The target, a pentapeptide repeat-containing protein from Streptosporangiales: MNFEGEDLSRKALGDRLPPGETHVFRECDLTETDLWGASLAGARFEGCVLDQTDFRKADLDGAVFAGGGGMRTRFNDADLIDAAFTDVDLSSAQFAGALLTDVSFTGCRMIGAALTGSRGTGFKLSRSNLTLANLGGCTLRKEHIEGVRFDDADLSGCDFTEATLSDCRLRGTRLLGTKFTKADLRGADLGEPDDAKLRAFAGAVINQAQANAILAARGITVL

The starting design, a 64-residue minibinder: MTPEEIYAHNEAVAYAVYKKKGLDPDDPKVRAVHARYMEVTTEPPPEADLIAIAKVLLEHAGLI

Predicted complex (target, then binder):
Amino acid sequence: MNFEGEDLSRKALGDRLPPGETHVFRECDLTETDLWGASLAGARFEGCVLDQTDFRKADLDGAVFAGGGGMRTRFNDADLIDAAFTDVDLSSAQFAGALLTDVSFTGCRMIGAALTGSRGTGFKLSRSNLTLANLGGCTLRKEHIEGVRFDDADLSGCDFTEATLSDCRLRGTRLLGTKFTKADLRGADLGEPDDAKLRAFAGAVINQAQANAILAARGITVL
Amino acid sequence: MTPEEIYAHNEAVAYAVYKKKGLDPDDPKVRAVHARYMEVTTEPPPEADLIAIAKVLLEHAGLI
């Protein structure tokens, strides 16, 4: 079905979408729209308002979200395998129980987003703002993460084994139990890590400028 | 923008959010959120990100 420029806010829409069809929403208002458990595989959401939109338990396999967004969008327990989010506002979006295998987030605002308790592996992050986000326990092994702000994010229990972080910010992060084994951190702003955070970086690769900055923050002059 | 101009701008954005939400900027709970907000926004993100940061911190504090 195709929806363009429609006010679908607060409607119970999920039961009205035939399975096996590709649904397209362009410039729609989906504020508080009930899409719980909806058949949305391959669906497209272009420039939509997603404030508190209910996608919980939806089939969003291969779905595409381009532009638009909102606060507190609910993806709990959704199937998002191979979904793509480009230039979307996902602030405070909820992904607990969501299957995030091979999802991509590109150019997204994910401030305060909750990815903790999500399932799957291999989701991709680039050019996105995850300030204050909760990624606790997420697996990002071998991923190439580029241009991401993790300022003040909770990365506790995350697995970045063999990941590459370039043009990323890790200032103020919570790193309890976080793994950076063989991770390439040479492109990341690590801030001024305390002893506990330095232990979280065990096995990672840094460059000389980063090492100098860590020592300088402790009052050691490096020439 | 100078660091002082950035600081003043980021603070003004937050106060506009507090006012719109009917919050008293002199309330100790709001002042605690504001202190945290200013720490998080030391390097300025785009203005839309400033508003989202303020809202997220207010939500975490139970004020909205």

The site lies on target loops, where a nonpolar patch around Ile111 and Leu132 is accompanied by charged residues. The binder's third helix covers the patch, while its Arg36, Glu43 and Asp49 form salt bridges with the target's Asp152, Arg169 and Arg109, respectively. All structures and binding effects here are computed, not measured. Each trial alters the reference, meaning the best binder so far.

Tyr18, in the binder's first helix, has no lasting contact with the target. How would phenylalanine in place of Tyr18 change the interaction?

Result: It is predicted to strengthen it, and this design becomes the reference. Phenylalanine, lacking only the hydroxyl, makes no lasting contact either, so the interface does not explain the gain.

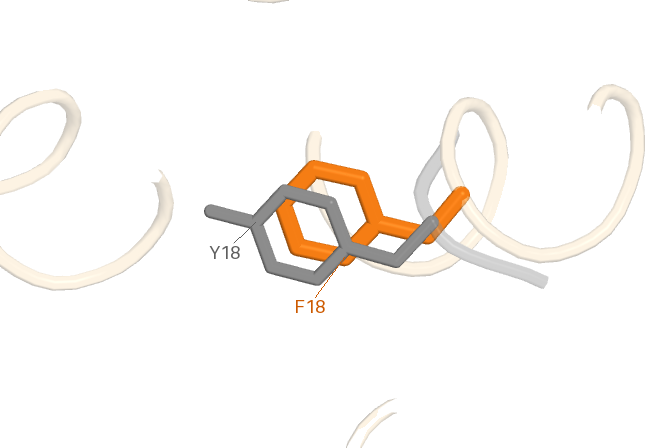
Phenylalanine in place of Tyr18, with the old side chain gray and the new one orange; target residues, blue in close-ups, are too distant to appear. Here and below, any dashes link polar atoms that lie close in one sampled model; the text counts only contacts that most of the models share.

The binder's loop residue Glu43 pairs with target Arg169. Would asparagine in place of Glu43 be a step backward?

Result: Yes, predicted binding worsens sharply, and the reference stands. No reliable bound arrangement emerges. Shorter and uncharged, asparagine probably cannot replace either the reach or the attraction of glutamate.

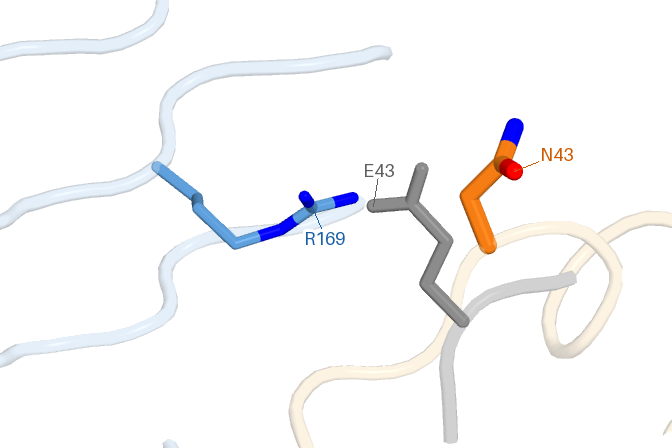
Asparagine in place of Glu43, overlaid on the reference pose near target Arg169.

In the binder's third helix, Lys55 rests against target Met71, while His60 has no regular partner. Is binding better with leucine in place of Lys55 and arginine in place of His60, or not?

Result: Better, by prediction, and both changes enter the reference. Leu55 keeps the Met71 contact and Arg60 hydrogen-bonds to the backbone of target Leu132, although binder Glu59 loses its hydrogen bond to target Ser92. Leucine plausibly suits the greasy methionine, and arginine offers a long-reaching donor, but neither can be credited alone.

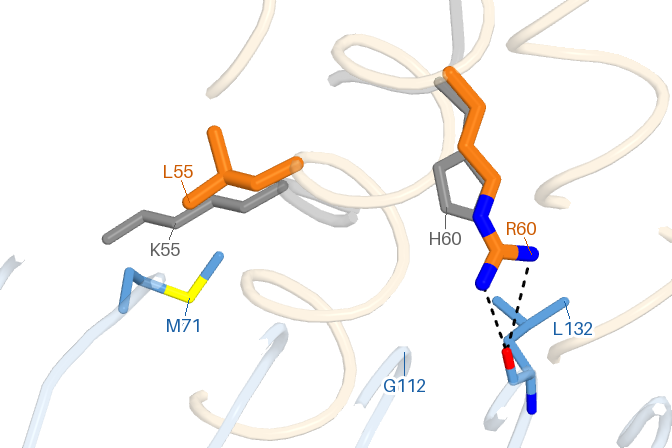
Leucine in place of Lys55 and arginine in place of His60, with target Met71, Gly112 and Leu132.

Binder Ala52 and Val56 both touch target Ile111, and the valine also meets target Gly112 and Leu132. How would isoleucine in place of Ala52 and leucine in place of Val56 change the interaction?

Result: It is expected to weaken greatly, so neither is kept. Ile52 touches target Arg109 and Ile111, but Leu56 retains only Leu132, and binder Leu55 leaves target Met71. Added contacts with target Asp152 and Arg169 do not compensate. The extra bulk may keep the helix from settling closely.

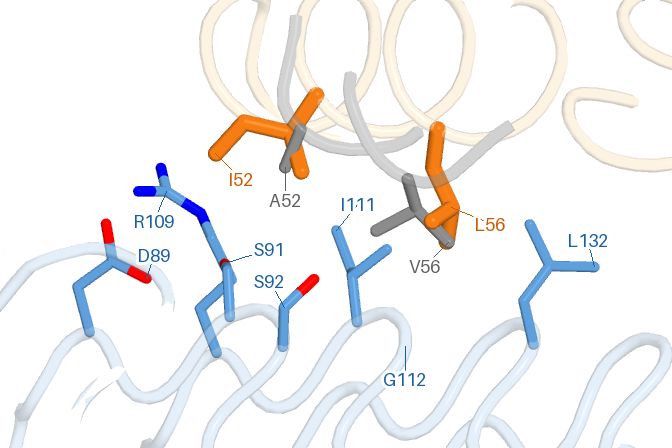
Isoleucine in place of Ala52 and leucine in place of Val56, with target residues including Arg109, Ile111, Gly112 and Leu132.

Neither Lys29, in the binder's second helix, nor Ala54, in its third, consistently touches the target. Would arginine in place of Lys29 and leucine in place of Ala54 be a step backward?

Result: Yes, modelled binding worsens, and the pair is dropped. The new residues do not engage the target either, leaving the loss unexplained by contacts.

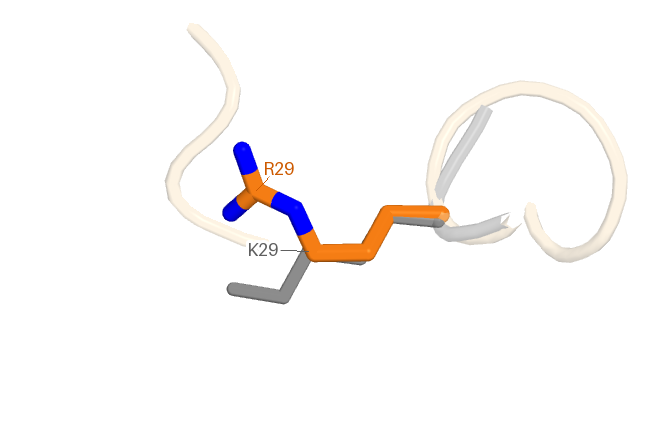
Arginine in place of Lys29, with no target residue near enough to draw.

Asp49, in the binder's third helix, engages the target through a salt bridge to Arg109, a hydrogen bond to Asn129 and contact with Ile111. Is binding better with proline in place of Asp49, or not?

Result: It is predicted to be much worse, and aspartate stays. The binder cannot be placed with confidence. Proline removes the carboxylate and constrains the backbone, either of which could hurt.

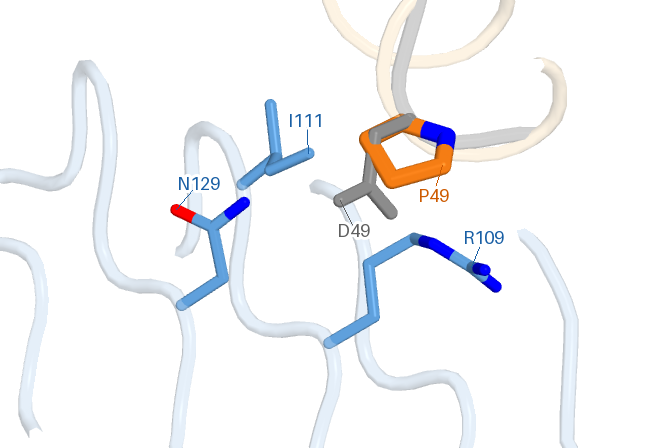
Proline in place of Asp49, overlaid on the reference pose beside target Arg109, Ile111 and Asn129.

Pro45 sits in the loop before the binder's third helix, without a stable target contact. How would leucine in place of Pro45 change the interaction?

Result: It is computed to strengthen it, and leucine joins the reference. Leu45 lies against target Arg149, which also gains a hydrogen bond from binder Val40 involving the backbone. Leucine may cover the arginine's hydrocarbon stem, while removing proline may let the loop adjust.

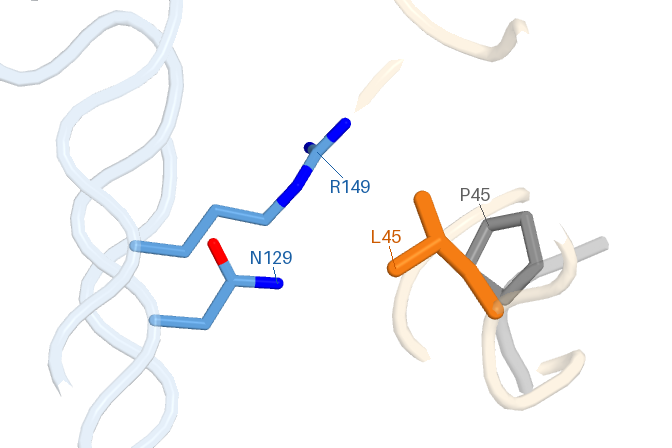
Leucine in place of Pro45, with target Asn129 and Arg149.

Binder Asp49 still meets target Arg109, Ile111 and Asn129. Would lysine in place of Asp49 set this binder back?

Result: Yes, predicted binding falls steeply, and the change is discarded. There is no trustworthy pose to inspect, but a positive side chain would likely repel Arg109, which aspartate attracts.

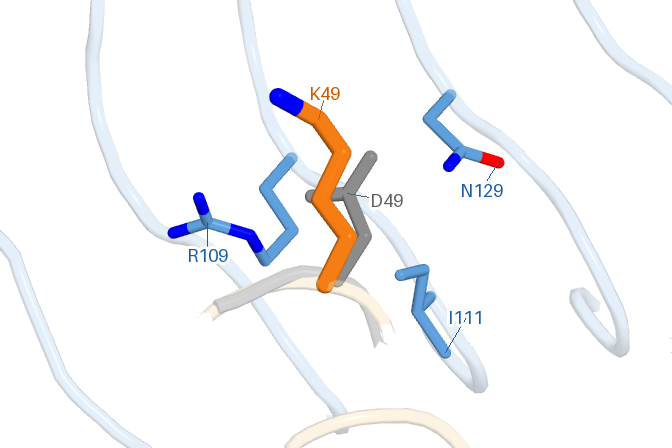
Lysine in place of Asp49, overlaid on the reference pose beside target Arg109, Ile111 and Asn129.

The same binder aspartate, paired with target Arg109, has an amide counterpart of similar size. Is binding better with asparagine in place of Asp49, or not?

Result: It is far worse in the prediction, so Asp49 remains. The binder shifts, and Asn49 touches target Ile111 and hydrogen-bonds to target Ser91. Binder Val40, Glu43 and Leu45 lose interactions, while binder Arg36 finds target Asp151 and the Arg171 backbone but nears the like-charged Arg169. Together with proline and lysine, this suggests that position 49 needs its negative charge.

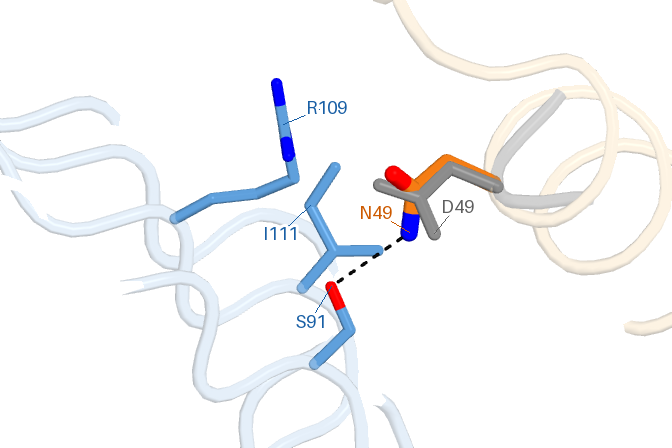
Asparagine in place of Asp49, with the reference binder overlaid on the new pose near target Ser91, Arg109 and Ile111.

Glu59, in the binder's third helix, only grazes target Arg72 and Ser92. How would aspartate in place of Glu59 change the interaction?

Result: It likely wouldn't change it, as predicted binding is about level, and the reference keeps glutamate. Asp59 does form a salt bridge with Arg72. Perhaps the cost of drawing both charges out of water offsets their attraction.

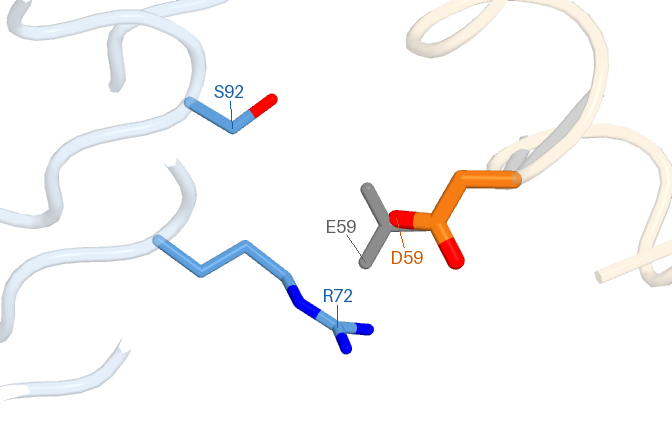
Aspartate in place of Glu59, with target Arg72 and Ser92.

On the same helix, binder Ile53 covers target Ile111 and Thr131, and binder Leu57 meets target Leu132. Would asparagine in place of Ile53 and tryptophan in place of Leu57 be a step backward?

Result: Yes, a large one for computed binding, and neither is retained. No convincing complex is found. Asparagine may leave a polar group unsatisfied on the nonpolar patch, and tryptophan may crowd it, but their effects cannot be separated.

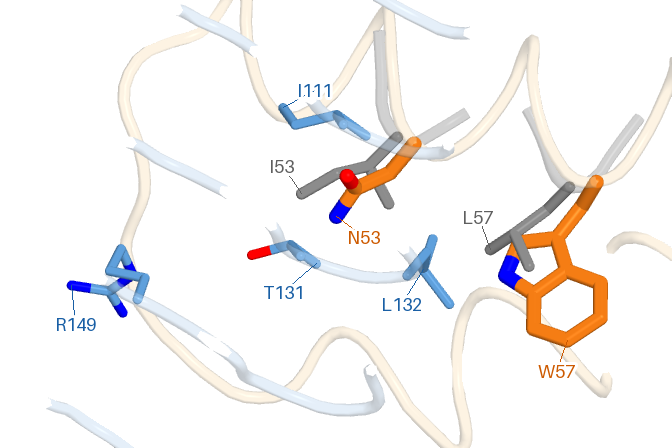
Asparagine in place of Ile53 and tryptophan in place of Leu57, with target Ile111, Thr131, Leu132 and Arg149.

Binder Leu45 leans on target Arg149, while Ala48, in the third helix, just brushes target Arg109. Is binding better with phenylalanine in place of Leu45 and leucine in place of Ala48, or not?

Result: It is predicted to be worse, and the reference holds. Both positions keep their partners and binder Glu59 gains contact with target Arg72, but binder Val40 loses its backbone hydrogen bond with Arg149. One or both larger side chains may disturb the fit around that arginine.

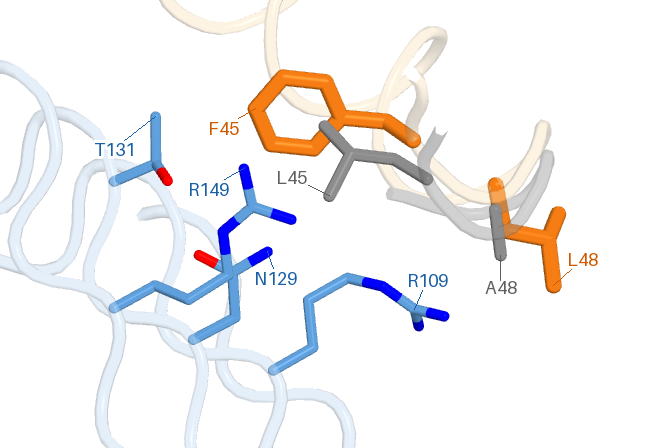
Phenylalanine in place of Leu45 and leucine in place of Ala48, with target Arg109, Asn129, Thr131 and Arg149.

Binder Val56 nestles among target Ile111, Gly112 and Leu132, and binder Arg60 bonds to that leucine's backbone. How would alanine in place of Val56 and tyrosine in place of Arg60 change the interaction?

Result: They are expected to weaken it, so both are set aside. Ala56 only skims the target and Tyr60 finds no lasting partner, although binder Ile53 now reaches Leu132. Looser packing, the missing hydrogen bond or both could be responsible.

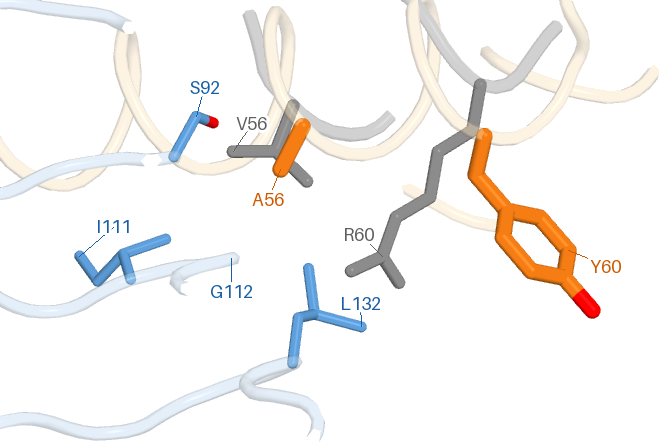
Alanine in place of Val56 and tyrosine in place of Arg60, with target Ser92, Ile111, Gly112 and Leu132.

Binder Leu55 touches target Met71, and binder Arg60 holds the backbone of target Leu132. Would proline in place of Leu55 and alanine in place of Arg60 be a step backward?

Result: Yes, modelled binding worsens greatly, and neither carries forward. Pro55 still touches Met71, but the binder moves, Ala60 makes no regular contact, and binder Val40 parts from target Asp152. Proline may distort the helix, compounding the lost hydrogen bond.

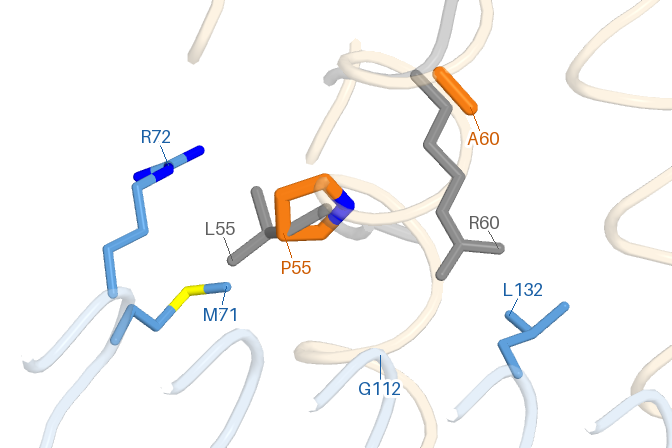
Proline in place of Leu55 and alanine in place of Arg60, with target Met71, Arg72, Gly112 and Leu132.

In the binder's loop, Glu43 both lies along target Arg169 and pairs with its charge. Is binding better with arginine in place of Glu43, or not?

Result: It is computed to be worse, and glutamate stays. Arg43 still lies along Arg169, bringing like charges together, and binder Val40 and Leu45 lose their target contacts. Repulsion probably unsettles the loop. The packing a long side chain preserves may explain why the loss is milder than with asparagine, though that trial has a different reference.

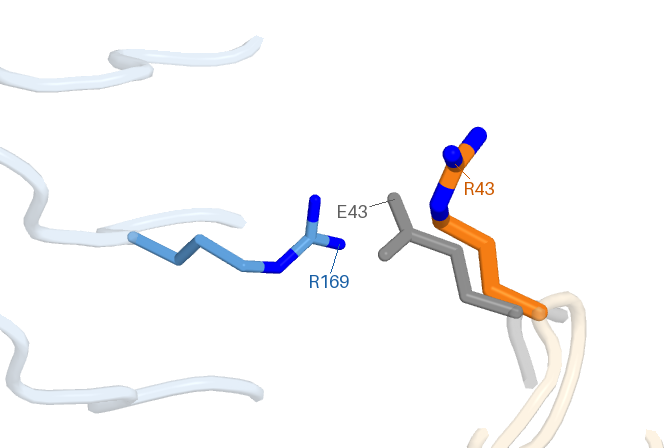
Arginine in place of Glu43, with target Arg169.

Phe18, in the binder's first helix, stands apart from the target. How would tyrosine in place of Phe18, restoring the starting residue, change the interaction?

Result: It is predicted to make little difference, and phenylalanine remains. Tyrosine also stays clear of the target. The earlier advantage of phenylalanine therefore looks uncertain, or dependent on the rest of the sequence.

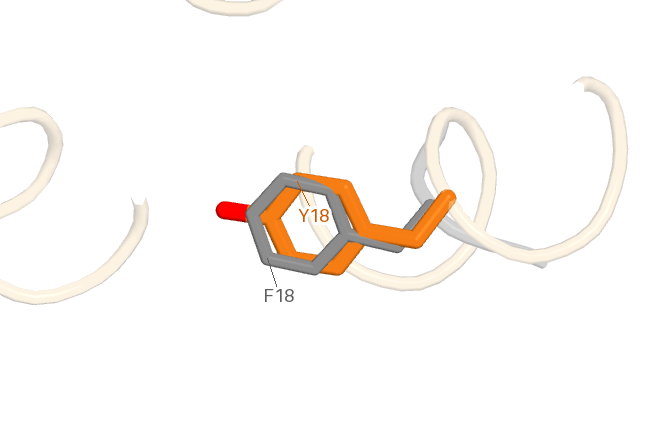
Tyrosine in place of Phe18, with no target residue near enough to draw.

Leu57, in the binder's third helix, sits against target Leu132. Would tyrosine in place of Leu57 be a step backward?

Result: Yes, predicted binding worsens, so leucine is kept. Tyr57 maintains the contact and adds a hydrogen bond to target Asp152, while binder Val40 and Arg60 gain packing. These additions do not explain the loss, though the ring may be costly to accommodate.

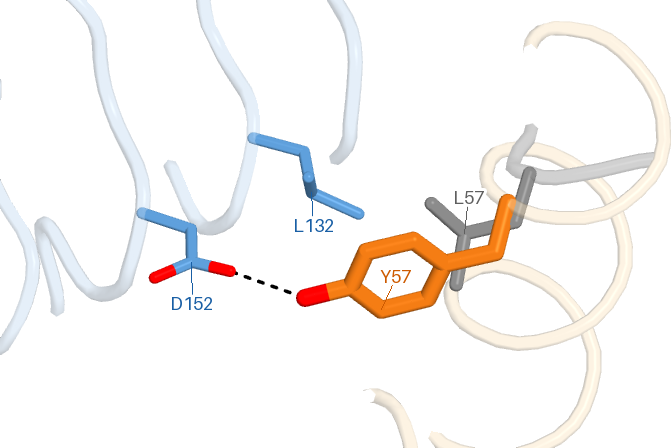
Tyrosine in place of Leu57, with target Leu132 and Asp152.

The best design overall: MTPEEIYAHNEAVAYAVFKKKGLDPDDPKVRAVHARYMEVTTEPLPEADLIAIALVLLERAGLI

It carries phenylalanine in place of Tyr18, leucine in place of Pro45, leucine in place of Lys55 and arginine in place of His60. It is predicted to bind far better than the start, with a confidently modelled interface.

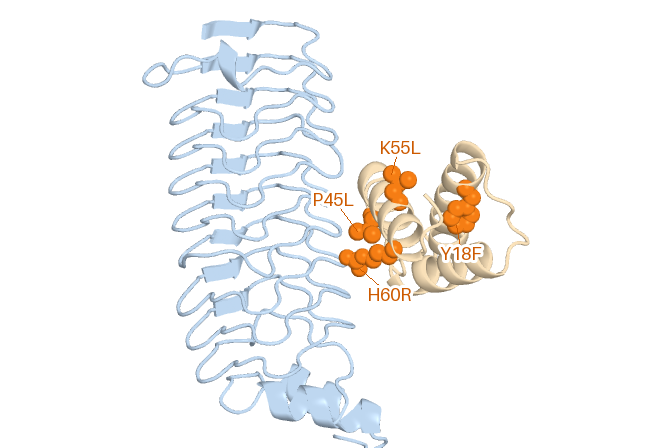
The final complex, with the target pale blue, the binder pale orange and the side chains that differ from the start as orange spheres.

For this target, the predictions favor a closely fitted nonpolar helix face: binder Ala52, Ile53, Val56 and Leu57 over target Ile111, Gly112, Thr131 and Leu132. Around it they favor complementary charges, with binder Asp49 facing target Arg109 and binder Glu43 facing target Arg169. Binder Arg36 pairs with target Asp152, though no trial replaces it. Leucine at binder position 45 helps against target Arg149, and binder Leu55 and Arg60 are favored as a pair, meeting target Met71 and the Leu132 backbone.

The predictions argue against neutralizing or reversing the acids at binder positions 43 and 49, and against tyrosine at 57. Less directly, because the changes come in pairs, they discourage extra bulk at 52 and 56 or at 45 and 48, shrinking 56 while giving up Arg60, a polar residue at 53, and proline within the third helix. Matching size and charge appears to matter more here than simply adding contacts.